Researcher: A cysteine from a CPxCG motif sits at the edge of this site. The target is a small CPxCG-related zinc finger protein from Haladaptatus pallidirubidus.

Target sequence: MTCPDCGEERLSFVVPSELREDVPGEPISVLLCPHCLQLEPVEDPNTEFTDFTTLSDALPKDEDTAAAMALAAALLSSLALHRQHIDALLDRVEAAGVDPLLVLDRLADDPELEPNFDIESRRRQLLQLRE

Starting minibinder: NNYEREILEAIMLEMLSNVLIKYINQAIKKLKDDEEALERLKAIRKKVKSTDDLEEVKDLREKLIAILRKYGLEGVEPIKKAV

Folding the sequences together gives this model.
């Protein structure tokens, strides 16, 4: 399915059941653009689903931790709107022993990603909000 | 109160900025051979991504609209209707 923001092909992912309440709308699955991180909830079960760890080498190797981190990063396009959802997802990343701010630094340096927001700016805002 | 106002302004800033960047990126792809236009669009994009001032983003919106109209590109109406 083509990304409405950048025209690249979006990937389908199943949201791990324990993360569903932490994603706005509580979707079963999502379309996520591997280029710009545009995120859209979907209900179509007929799509082949991909592993969140394939989005970027910067993501954690554990698939559920990678899902939480990728979803949090995508939601940063609207940090003020989705603050509580993002906090919950990052808490799960931290609970798995992963520093989400370090992952964001690595995502900001990933040349395959061109988000429609400044990851570094959102990282600074997260640092202030989570203190 | 001030807290609620600051949150609403942050949300409005994010919504407007996201819409502007979408149409800037679209315009850059369509004008890839016009170096002057690309330079202006990239400068606007850089400022939109770096500012936390809603009024500055509104000024950048007007600059983008002028460019979109000059080159007959899409986006003027959705950008005007954002927030």
């Amino acid at each position: 399915m083509t990304c409405p923001d950048c025209g690249e092909e979006r990937l389908s992912f199943v949201v791990p059941s324990e993360l569903r309440e932490d994603v706005p709308g509580e979707p079963i699955s999502v379309l996520l653009c591997p280029h710009c991180l545009q995120l859209e909830p979907v209900e179509d079960p007929n799509t082949e689903f991909t592993d969140f760890t394939t989005l970027s080498d910067a993501l954690p190797k554990d698939e559920d931790t990678a899902a939480a981190m990728a979803l949090a990063a995508a939601l940063l396009s609207s940090l003020a709107l989705h603050r509580q959802h993002i906090d919950a997802l990052l808490d799960r990343v931290e609970a798995a022993g992963v520093d989400p701010l370090l992952v964001l630094d690595r995502l900001a340096d990933d040349p395959e990603l061109e988000p429609n927001f400044d990851i570094e700016s959102r990282r600074r805002q997260l640092l202030q909000l989570r203190e | 109160n001030n807290y609620e106002r600051e949150i609403l302004e942050a949300i409005m800033l994010e919504m407007l900025s996201n819409v502007l960047i979408k149409y800037i990126n679209q315009a850059i792809k369509k004008l890839k051979d016009d170096e002057e236009a690309l330079e202006r669009l990239k400068a606007i994009r850089k400022k939109v991504k770096s500012t936390d001032d809603l009024e500055e983003v509104k000024d950048l919106r007007e600059k983008l609209i002028a460019i979109l109209r000059k080159y007959g590109l899409e986006g003027v109406e959705p950008i005007k209707k954002a927030v």

How does this 83-residue binder sit?

Modeller: All structures and outcomes here are computed, with each change judged from a predicted interface rather than a measurement. The binder's first helix runs past target Ser77 to Leu81, Asn116 and Cys6, while its second reaches target Pro115 and Phe117.

Researcher: The opening round is Ile21→Lys + Lys22→Tyr. Binder Ile21 rests against target Asn116, and Lys22 grazes target Pro4 and Asp5.

Modeller: The pair ranks far lower than the start, and no reliable pose emerges. Either substitution could be responsible.

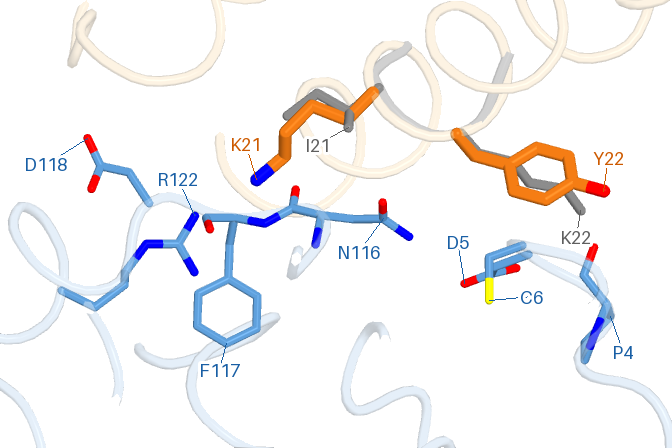
Ile21→Lys + Lys22→Tyr overlaid on the earlier pose near target Asp5 and Asn116, with old side chains gray, new ones orange and target residues blue. Throughout, dashed lines are the polar contacts of just the one model drawn; the discussion ignores those that don't recur across predictions.

Researcher: What about Glu14→Asp + Asn25→Glu? Glu14 lies against target Ser78 to Ala80, hydrogen-bonding to the Leu79 and Ala80 backbone. Asn25 bonds to target Asn116.

Modeller: That is a large predicted loss, again without a dependable pose. Aspartate may be too short to reach that backbone, though position 25 changes too.

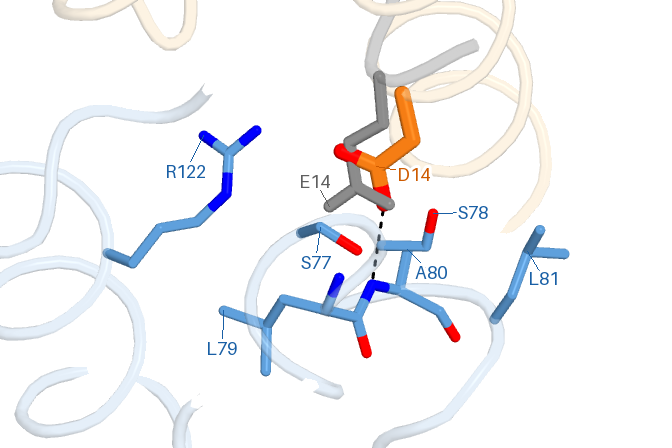
Glu14→Asp beside target Ser78, Leu79 and Ala80.

Researcher: And Glu14→Trp + Asn18→Lys? Besides Glu14's contacts, this involves Asn18's hydrogen bond to the target's Ser77 backbone.

Modeller: It underperforms badly in silico and cannot be placed with confidence. Tryptophan cannot accept hydrogen bonds as glutamate does, which may contribute.

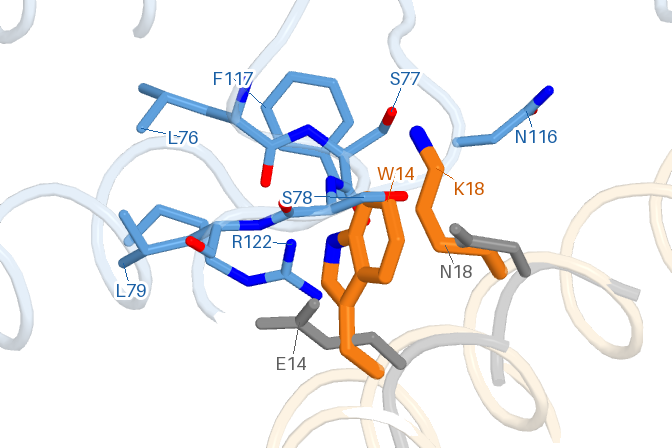
Glu14→Trp + Asn18→Lys overlaid on the earlier pose near target Ser77, Leu79 and Arg122.

Researcher: Next is Ser50→Lys + Asp52→Glu, at the end of the second helix and in the following loop. Neither original residue keeps a steady target contact.

Modeller: This ranks higher and becomes the current lead. Lys50 forms a salt bridge with target Asp118, and Glu52 another with target Arg124. Longer side chains probably bring complementary charges within reach, though their shares cannot be separated.

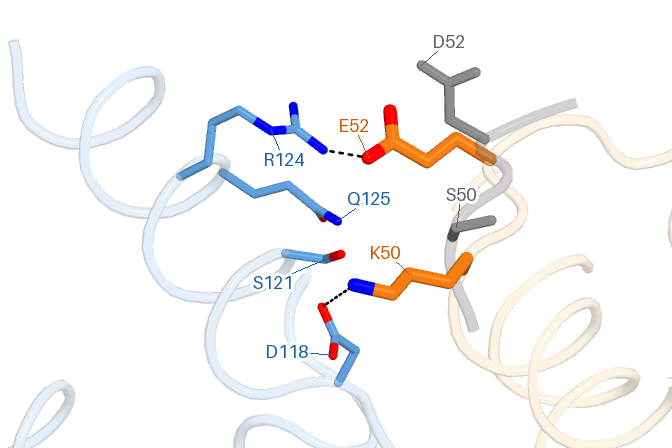
Ser50→Lys + Asp52→Glu with target Asp118 and Arg124.

Researcher: What of Glu4→Ser + Ile7→Glu, near the binder's N-terminus? Glu4 has no lasting contact, and Ile7 brushes target Ala80.

Modeller: It is a predicted gain, and both are carried forward. Ser4 stays free, while Glu7 lightly touches target Ala80 and Arg83. An acid near that arginine may help, but such faint contacts explain little.

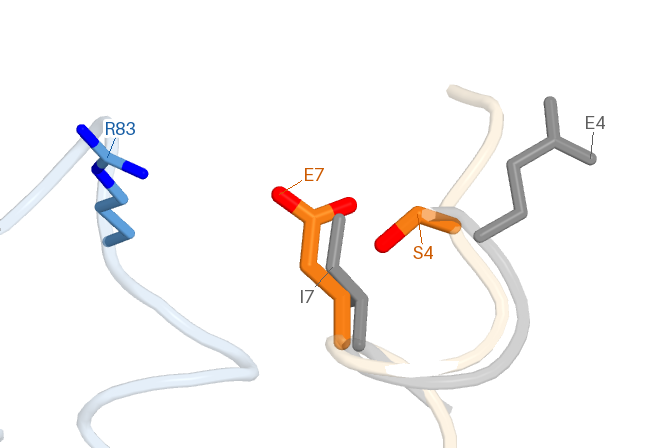
Ile7→Glu + Glu4→Ser with target Arg83.

Researcher: Then Glu7→Arg + Lys50→Leu? Glu7 has those light touches, and Lys50 pairs with target Asp118.

Modeller: It ranks about level, so the current lead stays. Arg7 hydrogen-bonds to target Gln84 and the Ala80 backbone, and Glu52 gains a bond to target Ser121. Leu50 still packs against Asp118 but cannot form a salt bridge. Gains and losses may cancel.

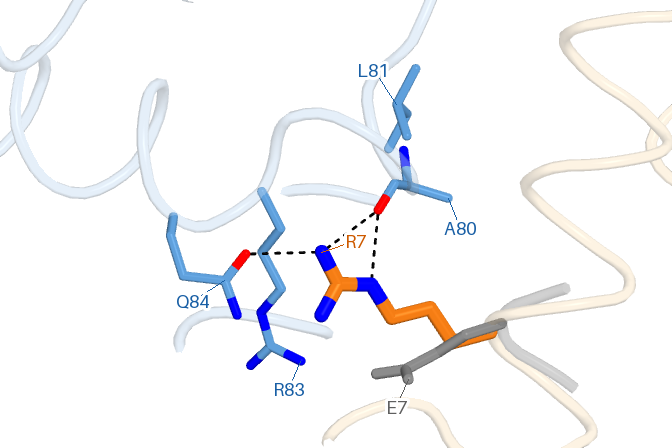
Glu7→Arg among target Ala80, Arg83 and Gln84.

Researcher: How about Glu9→Ile + Ala10→Met in the first helix? Glu9 has no steady partner, and Ala10 just reaches target Ala80.

Modeller: The pair is computed to be favorable and joins the current lead. Ile9 makes no stable contact, and Met10 only skims target Ala80 and Gln125, so the contacts leave this gain unexplained.

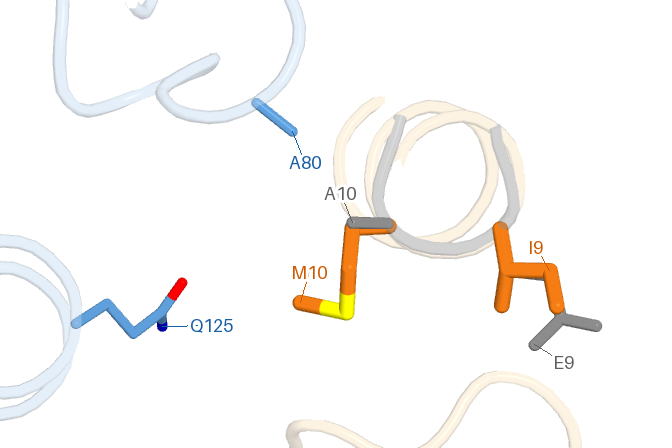
Ala10→Met + Glu9→Ile with target Ala80 and Gln125.

Researcher: Now Glu7→Asp + Lys49→Glu. In the current lead, Glu7 has a salt bridge to target Arg83. Lys49 bonds to the target's Pro115 backbone and lies against Asn116 and Phe117.

Modeller: This is predicted to impair binding severely. Asp7 loses the bridge, and Glu49 only grazes target Asp118 and Ser121. The shorter acid may fall short of Arg83, while Glu49 puts negative charge beside an acidic loop.

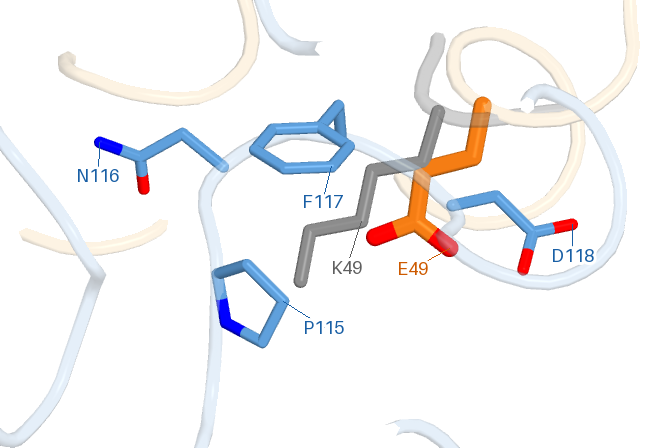
Lys49→Glu beside target Pro115, Asn116, Phe117 and Asp118.

Researcher: And Glu14→Tyr + Asn25→Val, replacing the residues that bond to the target's Leu79 and Ala80 backbone and to Asn116?

Modeller: The design ranks far lower. Tyr14 leans on target Arg122, and Val25 merely brushes Asp5, Cys6 and Asn116. The hydrogen bonds at both positions vanish, and new contacts from binder Met10 and Glu52 apparently cannot compensate.

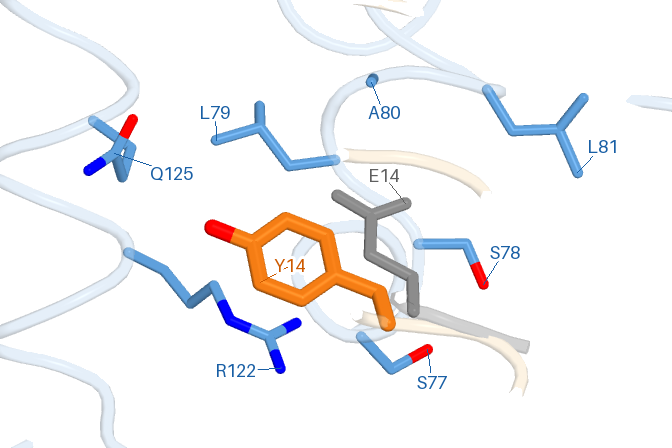
Glu14→Tyr near target Leu79, Ala80 and Arg122.

Researcher: What does Asn18→Tyr do alone? The asparagine bonds to the target's Ser77 backbone.

Modeller: It outperforms the current lead in silico and replaces it. Tyr18 hydrogen-bonds to target Asp5 and packs against Asp5, Ser77, Asn116 and Phe117. Binder Lys22 gains a salt bridge to Asp5, while Lys49 shifts from Pro115 toward Asp118. The ring likely helps by spanning separate stretches of the target.

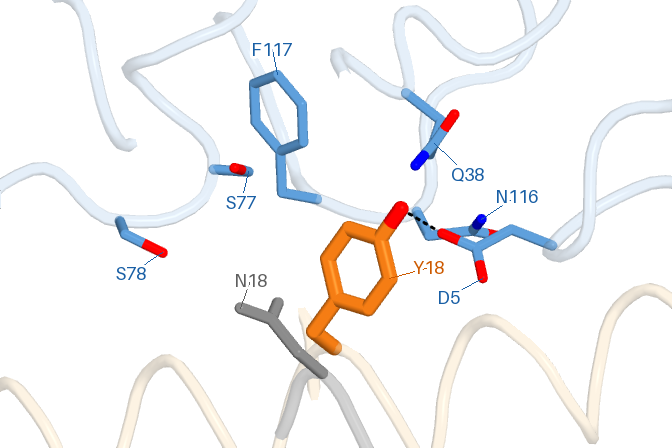
Asn18→Tyr among target Asp5, Ser77, Asn116 and Phe117.

Researcher: What about Tyr18→Phe, keeping that ring but removing the hydroxyl that bonds to target Asp5?

Modeller: The predicted loss is large. Phe18 still touches target Asp5 and Asn116, but loses the hydrogen bond and the packing with Ser77 and Phe117. This single change suggests the hydroxyl holds the ring in place.

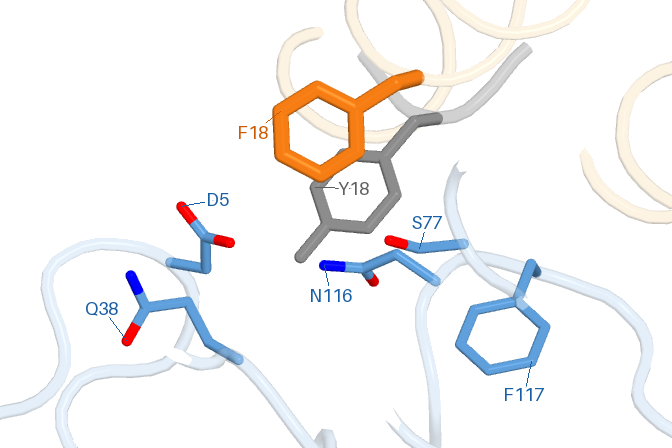
Tyr18→Phe near target Asp5, Asn116 and Phe117.

Researcher: Next comes Glu14→Met + Tyr18→Trp. Glu14 holds its backbone bonds and now also touches target Arg122, while Tyr18 links Asp5 with Phe117.

Modeller: That is computed to be strongly unfavorable, with no trustworthy pose. Both residues lose their hydrogen-bonding oxygens, plausibly removing two anchors at once.

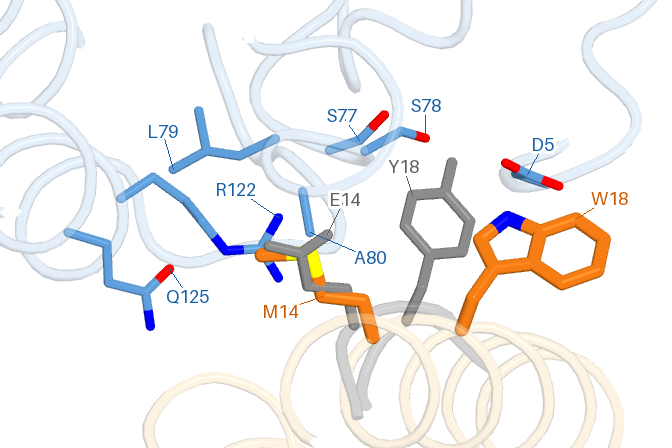
Glu14→Met + Tyr18→Trp near target Asp5, Ser77, Leu79 and Ala80.

Researcher: And Tyr18→Asn + Lys81→Ser? Tyr18 has its Asp5 bond and ring contacts, whereas binder Lys81, in the fourth helix, has no steady partner.

Modeller: It ranks lower. Asn18 returns to the target's Ser77 backbone, but the ring contacts and Lys22's salt bridge disappear. Ser81 remains uninvolved, so position 18 is the likelier cause.

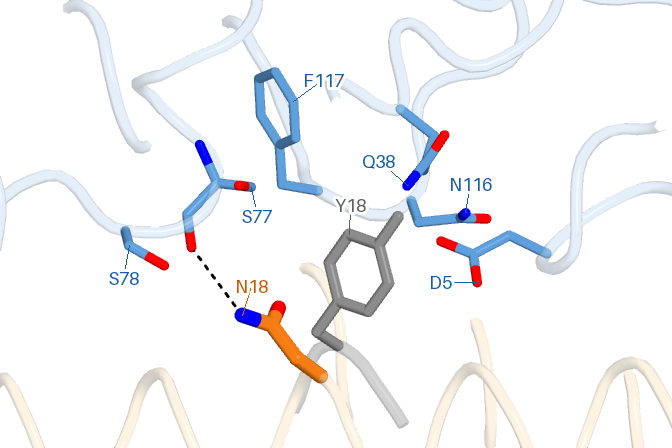
Tyr18→Asn near target Asp5, Ser77 and Phe117.

Researcher: How does Tyr18→Gln + Lys50→Ser fare? Tyr18 bonds to target Asp5, and Lys50 now bridges to both target Asp118 and Glu120.

Modeller: It underperforms in silico. Gln18 bonds to target Ser77 and Ser78 instead. Ser50 touches Asp118, and its backbone bonds to Ser121. The salt bridges of both Lys50 and Lys22 are gone, which may contribute alongside the missing ring.

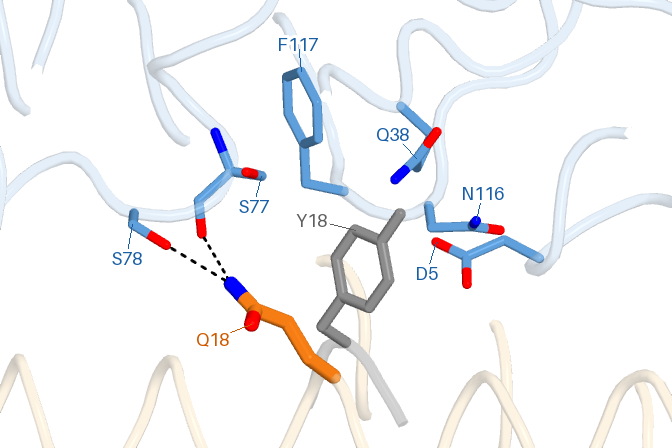
Tyr18→Gln near target Asp5, Ser77 and Ser78.

Researcher: What about Glu14→Gln + Lys49→Arg? Glu14 bonds to the target's Leu79 and Ala80 backbone. Lys49 lies against target Asp118, its own backbone bonded to Ser121.

Modeller: The ranking is essentially unchanged, and the current lead stands. Gln14 keeps both backbone bonds and adds one to target Gln125, while Arg49 reproduces the lysine's contacts. Position 14 seems to need the right reach and an accepting oxygen more than a charge.

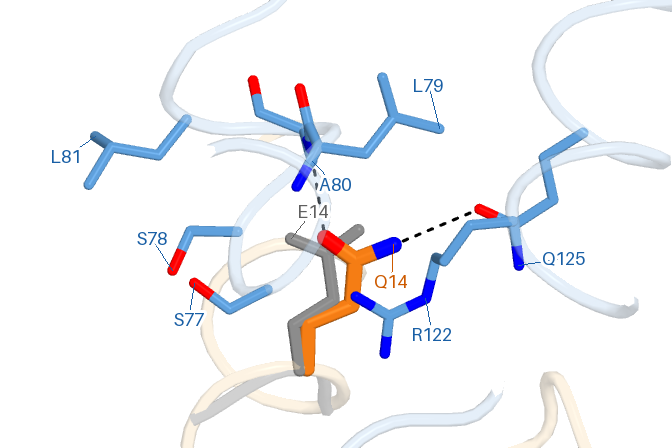
Glu14→Gln with target Leu79, Ala80 and Gln125.

Researcher: Then Ile11→Glu + Arg45→Leu? Ile11 nestles against target Ala80 and Leu81, and Arg45 grazes target Glu114.

Modeller: The pair is predicted to impair binding. Glu11 hardly reaches those residues, Leu45 has no steady contact, and binder Tyr3 loses its hold on target Leu81. A charge probably suits this nonpolar patch poorly, although Leu45 may share the blame.

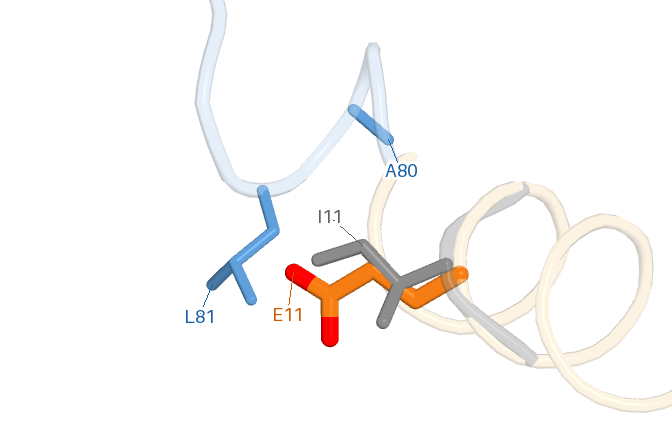
Ile11→Glu beside target Ala80 and Leu81.

Researcher: And Arg5→Glu + Tyr18→Asn? Binder Arg5 has no stable contact, while Tyr18 bonds to target Asp5 and packs against its surroundings.

Modeller: This is a predicted loss. Binder Glu5 stays free, and Asn18 bonds to target Ser77 and Ser78. Binder Lys29 gains a bond to the target's Cys6 backbone, but Lys22 lets go of Asp5. Losing the tyrosine again seems the likely cause.

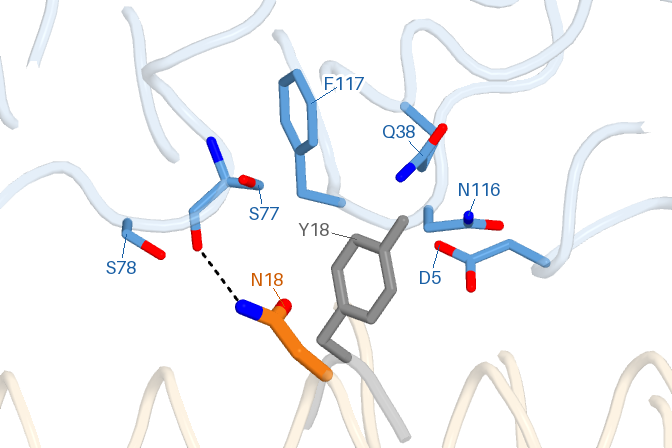
Tyr18→Asn with target Asp5, Ser77 and Ser78.

Researcher: Which design is best overall?

Modeller: The one carrying Glu4→Ser + Ile7→Glu + Glu9→Ile + Ala10→Met + Asn18→Tyr + Ser50→Lys + Asp52→Glu. It ranks far higher than the start, with a confidently predicted interface.

Final sequence: NNYSREELIMIMLEMLSYVLIKYINQAIKKLKDDEEALERLKAIRKKVKKTEDLEEVKDLREKLIAILRKYGLEGVEPIKKAV

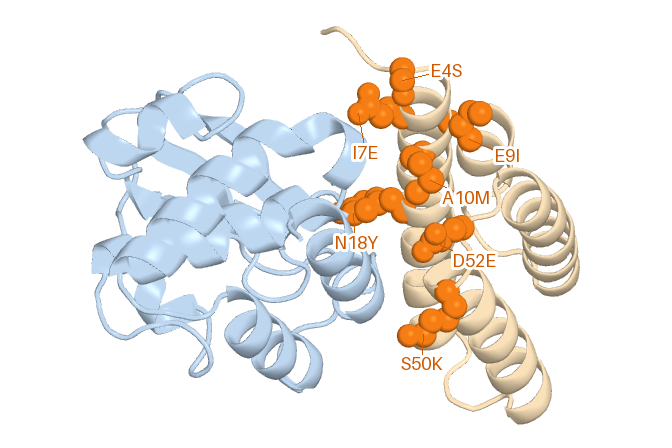
The final complex, with the target pale blue, the binder pale orange and side chains that differ from the start as orange spheres.

Researcher: So what does this target want from a binder?

Modeller: The predictions favor a helix with two polar anchors: glutamate or glutamine at binder position 14, bonding to the target's Leu79 and Ala80 backbone, and tyrosine at 18, reaching target Asp5 while packing against Asn116 and Phe117. Around them, binder Tyr3 and Ile11 cover target Leu81, Ile21 and Asn25 meet Asn116, and Lys22 and Gln26 engage Asp5.

They also favor complementary charges: lysine or arginine at binder position 49 and lysine at 50, facing the target's acidic Asp118 and Glu120, and glutamate at 52, facing Arg124.

They disfavor shorter, aromatic or nonpolar residues at 14, phenylalanine or small amides at 18, and acids at 11 or 49. Most of that evidence comes from paired substitutions, so the preference for tyrosine at 18 is the best isolated.